# Shaping a minibinder against Enterococcus guanylate kinase

The binder covers a mixed surface on Enterococcus guanylate kinase, where strands bearing aromatic, aliphatic and acidic side chains are flanked by helices and loops. It is a helical protein of 69 residues that meets this surface with its second and third helices.

Target sequence: MNHCYLFIGPSGSGKTTLAEKAFNPEQKIISYTTRAPRENEEHGRDYYFVSKKEFKQMVNHDQFAEYDVYDDHFYGIAKSTLSEALAIGDCYDPITTTGFINLYRVFGEQMVPIWINISRETMITRLEKRASAGDLERRLAIFQEDQESLERLKKFPNLIEIDGETSLDSMLSQLRQALK

Starting binder sequence: QMTPEELRRLLERLERYGPEGMAGISLDQIIEYHRLKYAARARGDLDLAEIIEKIAEYAKEAARRYPAQ

This is the structural model for those sequences.
């Protein structure tokens, strides 16, 4: 049985870096988006770039397992994208807790949640390296989301927890051990 | 448009009676709930953001189960 490994946690958790180290780029789930492609992005590699009209039609035909609005653009994961990826092999994506729950509702135990535990202090320290001190509201939102996200995820029997206070190599070792 | 108190009461009704009360909800209305969620998060009102997220999830379910004709 092939699985989709869903990396959940705040941007300071290292979830994207760990996922990219653990998996090949072609294993990443390709989402649909309504934002325009950037200079170095390609349709079918980075995203499926579609119009708002096309996205809305897909929602109306129940083609998404999950969708959200971020920065005034729509993002969604199509049911067909996941079905086709799982037919080929294991796949992965960074995702929100709510996004994982919605994917699990459609695909069940093939959706494997991976949670990276970090302290609030570590998260704030990592975010300060990338952002100004003016991101206080963002830091507060990340902290609250973390506490509630783990409690929601503990209800899923296939949850994998990774100690994010350790090195990337240690996190990778923990992940590989859990996948055995 | 909706106050935090009105949003709390809406969630309470949705949890008690299910998503049928949002039958025929449009995608534009669902998008507005997502925008309100991120606005609440941006100002640090995390309790309200969670309420709005739950409402948005009920709205998605309503759109799927009870679509507009």
């Amino acid at each position: 049985m092939n699985h989709c490994y869903l990396f959940i946690g705040p941007s300071g958790s290292g979830k994207t870096t760990l996922a990219e180290k653990a998996f090949n780029p072609e294993q990443k789930i390709i989402s649909y988006t309504t934002r325009a492609p950037r200079e170095n992005e390609e349709h079918g590699r980075d995203y499926y770039f579609v119009s708002k009209k096309e996205f809305k039609q897909m929602v109306n035909h129940d083609q998404f397992a999950e969708y959200d609005v971020y920065d005034d653009h729509f993002y969604g994961i199509a049911k067909s994208t996941l079905s086709e990826a799982l037919a080929i092999g294991d796949c992965y994506d960074p995702i929100t807790t709510t996004g994982f729950i919605n994917l699990y509702r459609v695909f069940g135990e093939q959706m494997v949640p991976i949670w990276i535990n970090i302290s609030r202090e570590t998260m704030i320290t990592r975010l300060e390296k990338r952002a100004s001190a003016g991101d206080l509201e963002r830091r507060l939102a990340i902290f609250q989301e973390d506490q509630e996200s783990l409690e929601r995820l503990k209800k899923f029997p296939n949850l994998i927890e990774i100690d994010g206070e350790t090195s990337l190599d240690s996190m990778l070792s923990q992940l590989r051990q859990a996948l055995k | 448009q909706m106050t935090p108190e009105e949003l709390r009461r809406l969630l309470e009704r949705l949890e008690r009676y299910g998503p049928e009360g949002m039958a025929g909800i449009s995608l534009d209305q669902i998008i507005e709930y997502h925008r309100l969620k991120y606005a609440a998060r941006a100002r640090g009102d995390l309790d309200l953001a969670e309420i709005i997220e739950k409402i948005a999830e009920y709205a998605k379910e309503a759109a799927r189960r009870y679509p507009a004709q």

All structures here are predictions, and every statement about binding is inferred from them, with nothing measured. Each mutant is compared with the template, meaning the best design so far, and its substitutions carry forward only if it becomes the new template. Substituted residues always belong to the binder.

## Gly44 to Pro, Glu50 to Lys, Glu57 to Asp

Q: Loop residue Gly44 has no lasting contact. In helix 3, Glu50 lies near target Glu148, while Glu57 touches target Thr98 and hydrogen-bonds to Asn102. How do Pro, Lys and Asp fare in their places?

A: The mutant is predicted to be strongly deleterious, with no reliable binding mode. The shorter Asp may fail to reach target Asn102, but no substitution can be singled out.

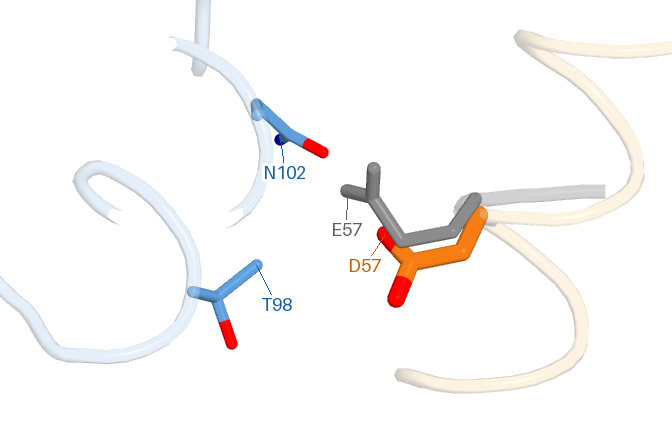
Glu57 to Asp, with the old side chain gray, the new one orange, and target Thr98 and Asn102 blue. These views use one predicted model apiece and draw its polar contacts as dashes; only those that persist from model to model count as bonds in the text.

## Arg35 to Lys

Q: Arg35 in helix 2 forms a salt bridge with target Asp72. What does Lys do here?

A: The substitution is predicted to be roughly neutral, and the template stays. Lys keeps the bridge, suggesting that either positive side chain serves.

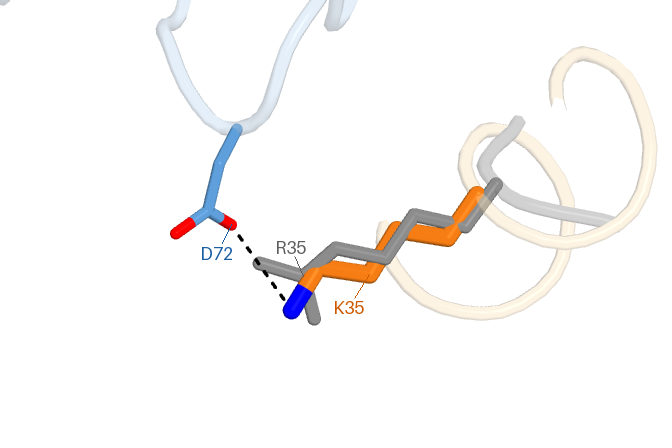
Arg35 to Lys beside target Asp72.

## Tyr17 to Phe, Tyr38 to Asn, Glu57 to Arg

Q: Tyr17 in helix 1 has no regular partner, Tyr38 in helix 2 hydrogen-bonds to target Asp68 and touches Tyr70, and Glu57 meets target Thr98 and Asn102. What follows from substituting all three?

A: A strongly deleterious effect is predicted, and the binder's placement becomes uncertain. Losing the ring at 38 or reversing the charge at 57 could be responsible.

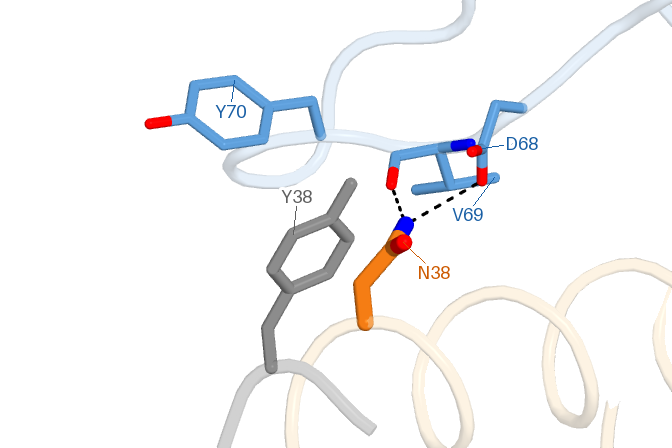
Tyr38 to Asn with target Asp68, Val69 and Tyr70.

## Arg35 to Asp, Arg41 to Val, Leu48 to Asp

Q: From helix 2, Arg35 and Arg41 pair with target Asp72 and Glu145, respectively. Leu48 in helix 3 lacks a persistent contact. What if they become Asp, Val and Asp?

A: This combination is predicted to be deleterious. The binder docks differently, without either salt bridge, and Val41 touches target Tyr67. The positive charges probably help orient it on these acidic residues.

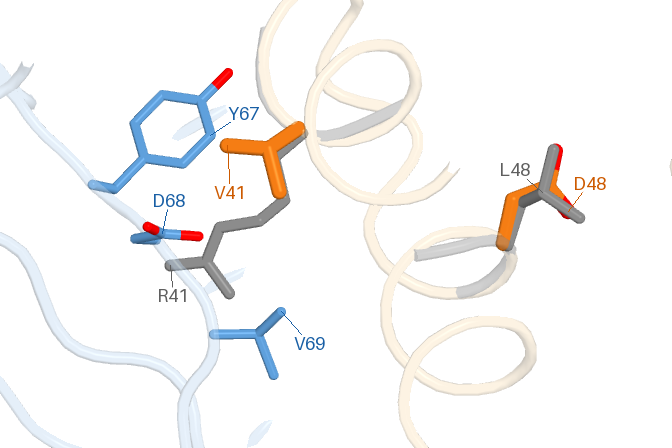
Arg41 to Val and Leu48 to Asp with target Tyr67, Asp68 and Val69, the old binder overlaid on the new pose.

## His34 to Phe, Glu50 to Asp, Arg64 to Lys

Q: His34 in helix 2 rests on target Asp68 and Val69, hydrogen-bonding to the former. In helix 3, Glu50 sits near target Glu148 and Arg64 touches target Asp62. How does the triple mutant compare?

A: It is predicted to be beneficial and becomes the template. Phe34 keeps the packing without the hydrogen bond, Asp50 lies near target Glu145, and Lys64 gains a salt bridge to target Asp62 while approaching Lys79. The more hydrophobic ring or the new bridge may outweigh the nearby like charges.

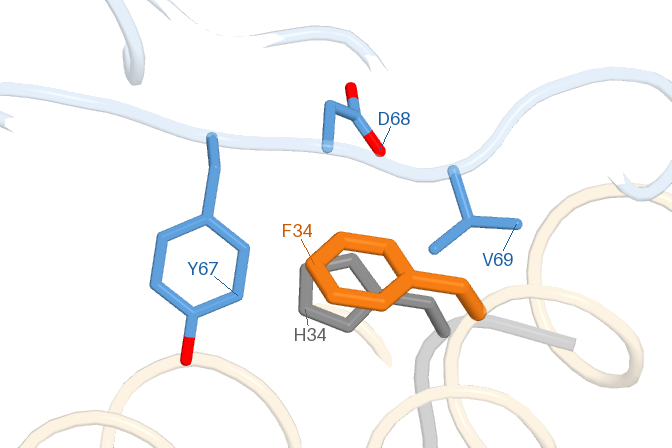
His34 to Phe with target Tyr67, Asp68 and Val69.

## Glu57 to Trp

Q: Glu57 contacts target Thr98 and Asn102 but also sits close to the like charge of target Glu66. What is the effect of Trp?

A: Trp is predicted to be strongly deleterious. It still hydrogen-bonds to target Asn102 but leaves Thr98 for Arg105. The bulky ring may fit this polar site too poorly for any relief of repulsion to compensate.

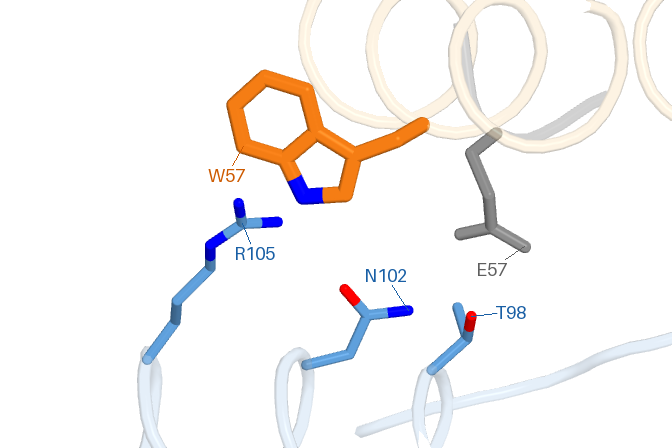
Glu57 to Trp with target Thr98, Asn102 and Arg105.

## Phe34 to Pro, Ala42 to Leu

Q: In helix 2, Phe34 covers target Asp68 and Val69, and Ala42 makes a backbone hydrogen bond to target Arg138. What happens with Pro and Leu?

A: The prediction is strongly deleterious, and no dependable complex emerges. Proline lacks a backbone amide hydrogen and probably distorts the helix, though Leu42 may contribute.

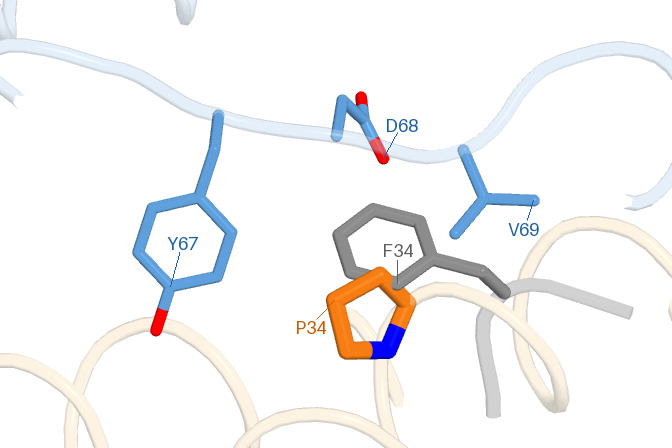
Phe34 to Pro with target Tyr67, Asp68 and Val69.

## Asp28 to Tyr, Arg41 to Leu

Q: Helix 2 forms salt bridges from Asp28 to target Lys56 and from Arg41 to target Glu145. How do the uncharged Tyr and Leu compare?

A: Together they are predicted to be strongly deleterious. The binder adopts another orientation, with Tyr28 lacking a stable partner and Leu41 against target Tyr67 and Asp68. Both mutants that replace Arg41 thus dock differently, hinting that it anchors the binder.

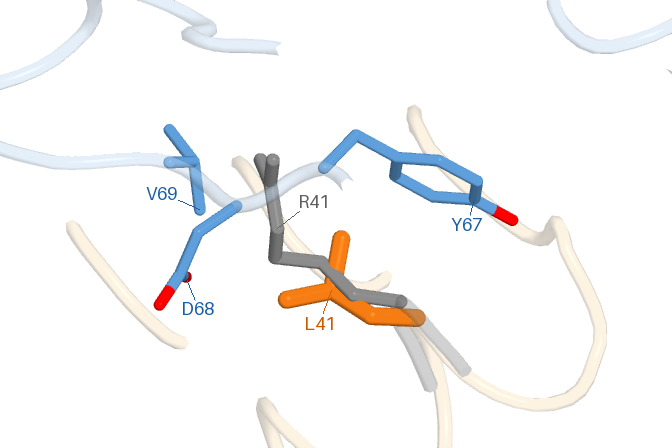
Arg41 to Leu with target Tyr67, Asp68 and Val69, the old binder overlaid on the new pose.

## Leu27 to Gln, Glu53 to Asp

Q: Leu27 in helix 2 lies against target Lys56 and Val59, and Glu53 in helix 3 hydrogen-bonds to target Thr98. What do Gln and Asp bring?

A: They are predicted to be strongly deleterious. Asp53 keeps its hydrogen bond, but Gln27 loses target Val59, so a polar amide on a hydrophobic patch is the likelier cause.

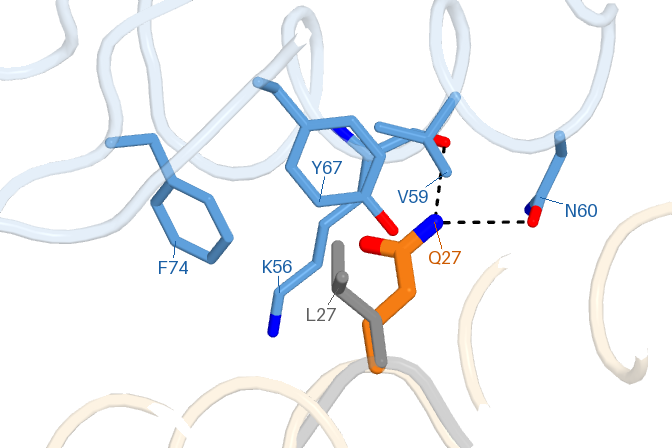
Leu27 to Gln with target Lys56, Val59 and Phe74.

## Leu27 to Phe, Lys64 to Thr

Q: Leu27 touches target Lys56 and Val59, while Lys64 pairs with target Asp62. What results from Phe and Thr?

A: This pair is predicted to be strongly beneficial, and both enter the template. Phe27 adds target Phe55 and Phe74 to its contacts, and binder Ile30 also reaches Phe74. Thr64 still touches target Asp62, but that salt bridge disappears, as does the one from binder Asp28 to target Lys56. Fuller hydrophobic packing plausibly outweighs both losses, although neither substitution is tested alone.

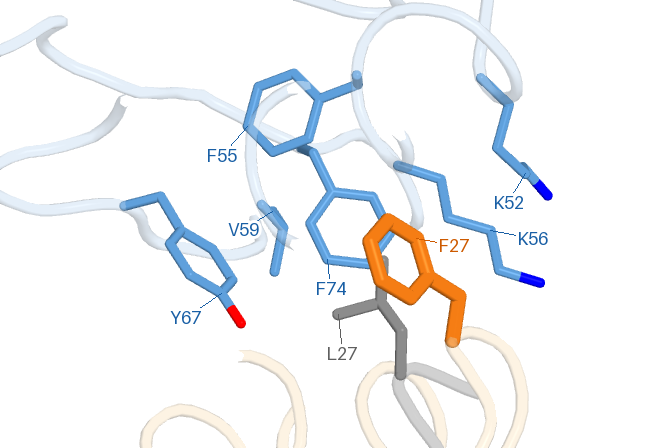
Leu27 to Phe with target Phe55, Lys56, Val59 and Phe74.

## Phe27 to Tyr, Phe34 to Lys, Lys60 to Ile

Q: Phe27 occupies the patch around target Phe55, and Phe34 covers target Asp68 and Val69. Lys60 in helix 3 bridges to target Glu66 and hydrogen-bonds to the Tyr67 backbone. What if all three change?

A: The outcome is predicted to be strongly deleterious, with no trustworthy docking. Two nonpolar contacts turn more polar and Ile cannot form a salt bridge, so several causes are possible.

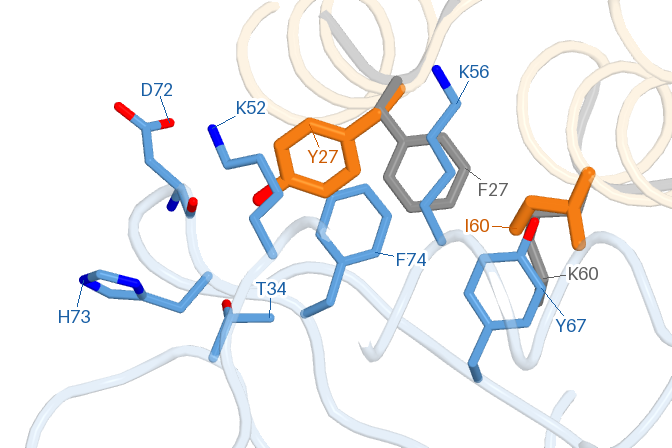
Phe27 to Tyr and Lys60 to Ile overlaid on the template's pose, with target Lys56, Tyr67 and Phe74.

## Ile31 to Tyr

Q: Ile31 in helix 2 sits against target Asp72 and Phe74. How does Tyr fare?

A: A strongly deleterious result is predicted. Tyr31 keeps both partners and adds target Val69, but binder Ile30 loses target Phe74 and binder Leu46 loses target Glu145. The larger ring may wedge the surfaces apart.

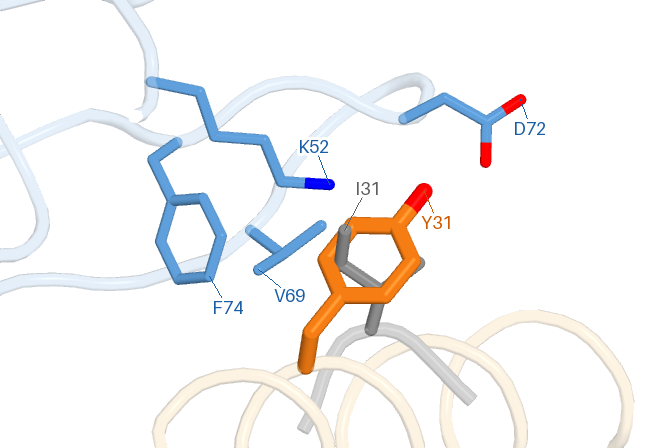
Ile31 to Tyr with target Val69, Asp72 and Phe74.

## Glu20 to Arg, Phe27 to Pro, Thr64 to Arg

Q: Loop residue Glu20 has no consistent contact, Phe27 fills the hydrophobic patch, and Thr64 touches target Asp62. What do Arg, Pro and Arg do?

A: The set is predicted to be strongly deleterious. The binder shifts, Pro27 reaches only target Val59 and Asn60, and Arg64 approaches target Arg105. Lost aromatic packing and charge repulsion may both matter.

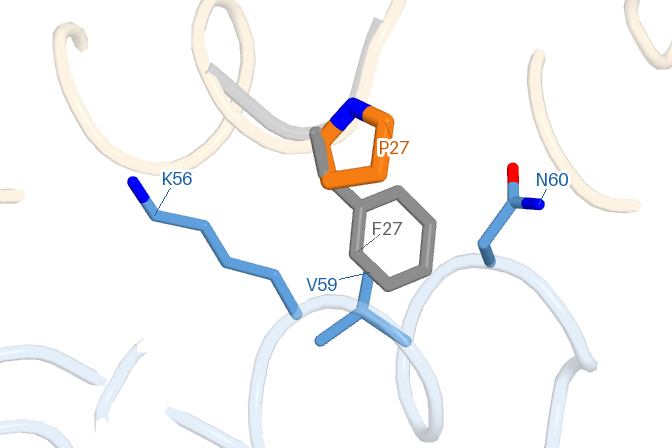
Phe27 to Pro with target Lys56, Val59 and Asn60, the old binder overlaid on the new pose.

## Leu46 to Lys

Q: Leu46 in helix 3 contacts target Ala141 and Glu145. What does the positive charge of Lys change?

A: Lys is predicted to be about neutral and is not kept. It forms a salt bridge with target Glu148 but loses Ala141, while binder Asp50 comes near Glu148. These effects may cancel.

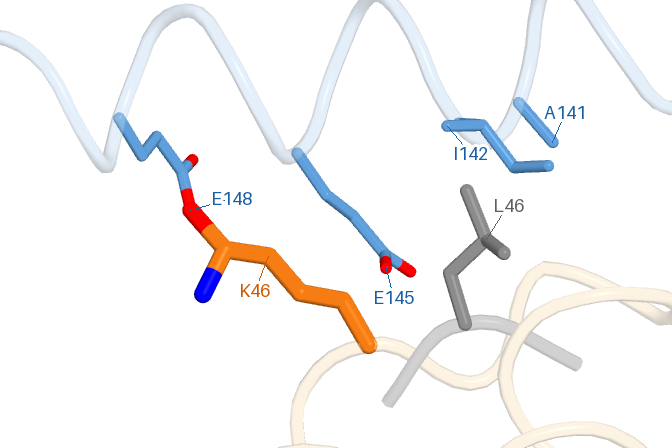
Leu46 to Lys with target Ala141, Glu145 and Glu148.

## Phe27 to Lys

Q: Phe27 nestles among target Phe55, Lys56, Val59 and Phe74. How does Lys compare?

A: This substitution alone is predicted to be strongly deleterious, leaving no credible bound arrangement. A charged amine is probably costly to bury here, especially beside target Lys56.

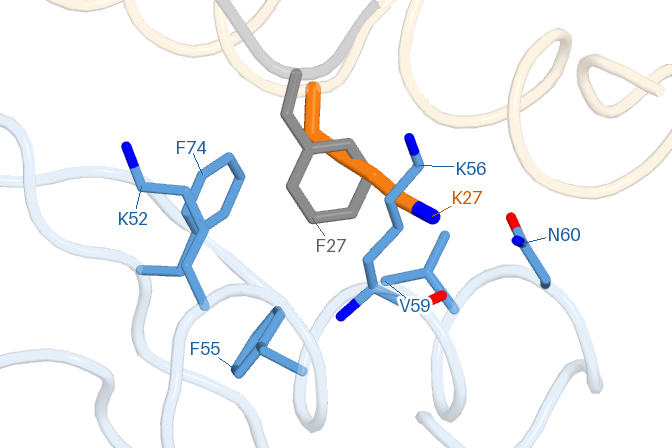
Phe27 to Lys overlaid on the template's pose, with target Phe55, Lys56, Val59 and Phe74.

## Arg35 to Asp, Glu57 to Arg

Q: Arg35 pairs with target Asp72, and Glu57 meets target Thr98 and Asn102 near Glu66. What follows from reversing both charges?

A: The reversals are predicted to be strongly deleterious, and the binder cannot be placed with confidence. Asp35 would likely repel target Asp72, and Arg57 may fit poorly, but their effects cannot be separated.

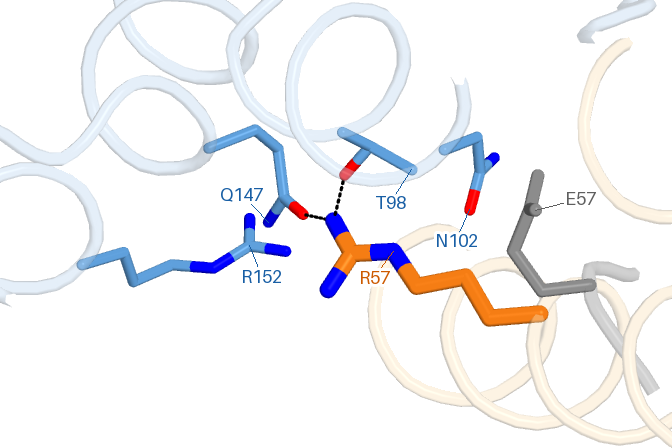
Glu57 to Arg with target Thr98, Asn102, Gln147 and Arg152.

## Ile31 to Glu, Glu57 to Arg

Q: Ile31 touches target Asp72 and Phe74, while Glu57 engages target Thr98 and Asn102. What happens with Glu and Arg?

A: The mutant is predicted to be strongly deleterious. Glu31 gains a salt bridge to target Lys52 but sits near Asp72, and Arg57 leaves the old partners for a spot near target Arg105. One new bridge apparently cannot offset the repulsion and lost contacts.

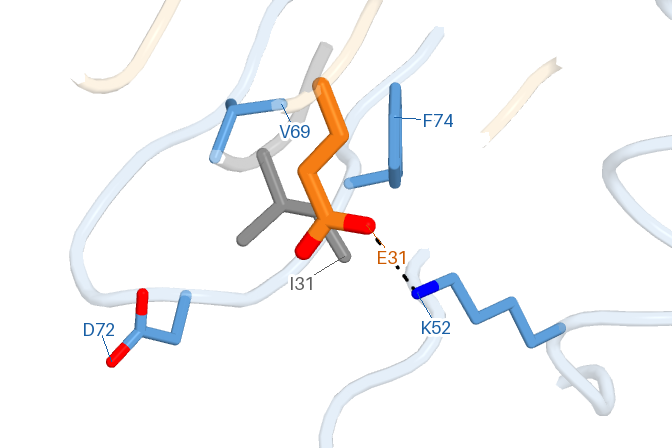
Ile31 to Glu with target Lys52, Asp72 and Phe74.

## Phe27 to Met

Q: Phe27 contacts target Phe55, Lys56, Val59 and Phe74. What is the effect of Met?

A: Met is predicted to be beneficial and joins the template. It keeps the same partners, and binder Ile31 gains target Val69. A flexible nonpolar chain may fill the patch while letting helix 2 settle more snugly.

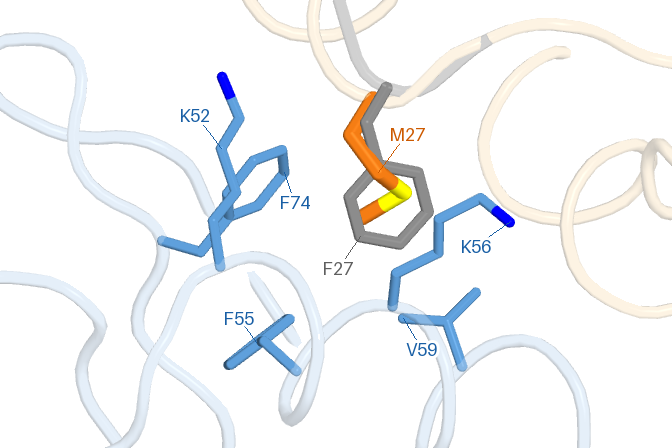
Phe27 to Met with target Phe55, Lys56, Val59 and Phe74.

## What this target wants from a binder

The best design overall carries Leu27 to Met, His34 to Phe, Glu50 to Asp and Arg64 to Thr, a combination predicted to be strongly beneficial relative to the start, with a confidently modelled interface.

Final binder sequence: QMTPEELRRLLERLERYGPEGMAGISMDQIIEYFRLKYAARARGDLDLADIIEKIAEYAKEAATRYPAQ

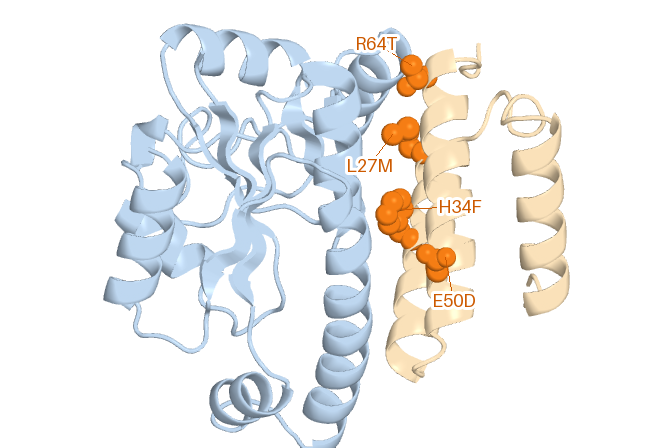
The final complex, with the target pale blue, the binder pale orange and side chains that differ from the start as orange spheres.

The predictions favor a sizeable nonpolar side chain at binder position 27, against target Phe55, Lys56, Val59 and Phe74, with Met ahead of Phe. Binder Ile30, Ile31 and Phe34 extend this packing across target Phe74 and Val69.

Around that core, the favored designs offer positive charges to the target's acids: Arg or Lys at 35 for Asp72, Arg41 for Glu145 and Lys60 for Glu66. They also keep binder Tyr38, hydrogen-bonded in the final design to the backbone of target Val69, and binder Glu53 and Glu57 at target Thr98, with Glu57 also reaching Asn102. Every mutant that replaces Glu57 fares much worse, though only Trp is tested alone, and the evidence for positions 34, 38, 41, 53 and 60 comes entirely from combined substitutions.

The predictions argue against polar or charged residues at 27, Tyr at 31, Asp at 35 and proline in helix 2. An added salt bridge guarantees no gain, particularly when packing is lost in exchange.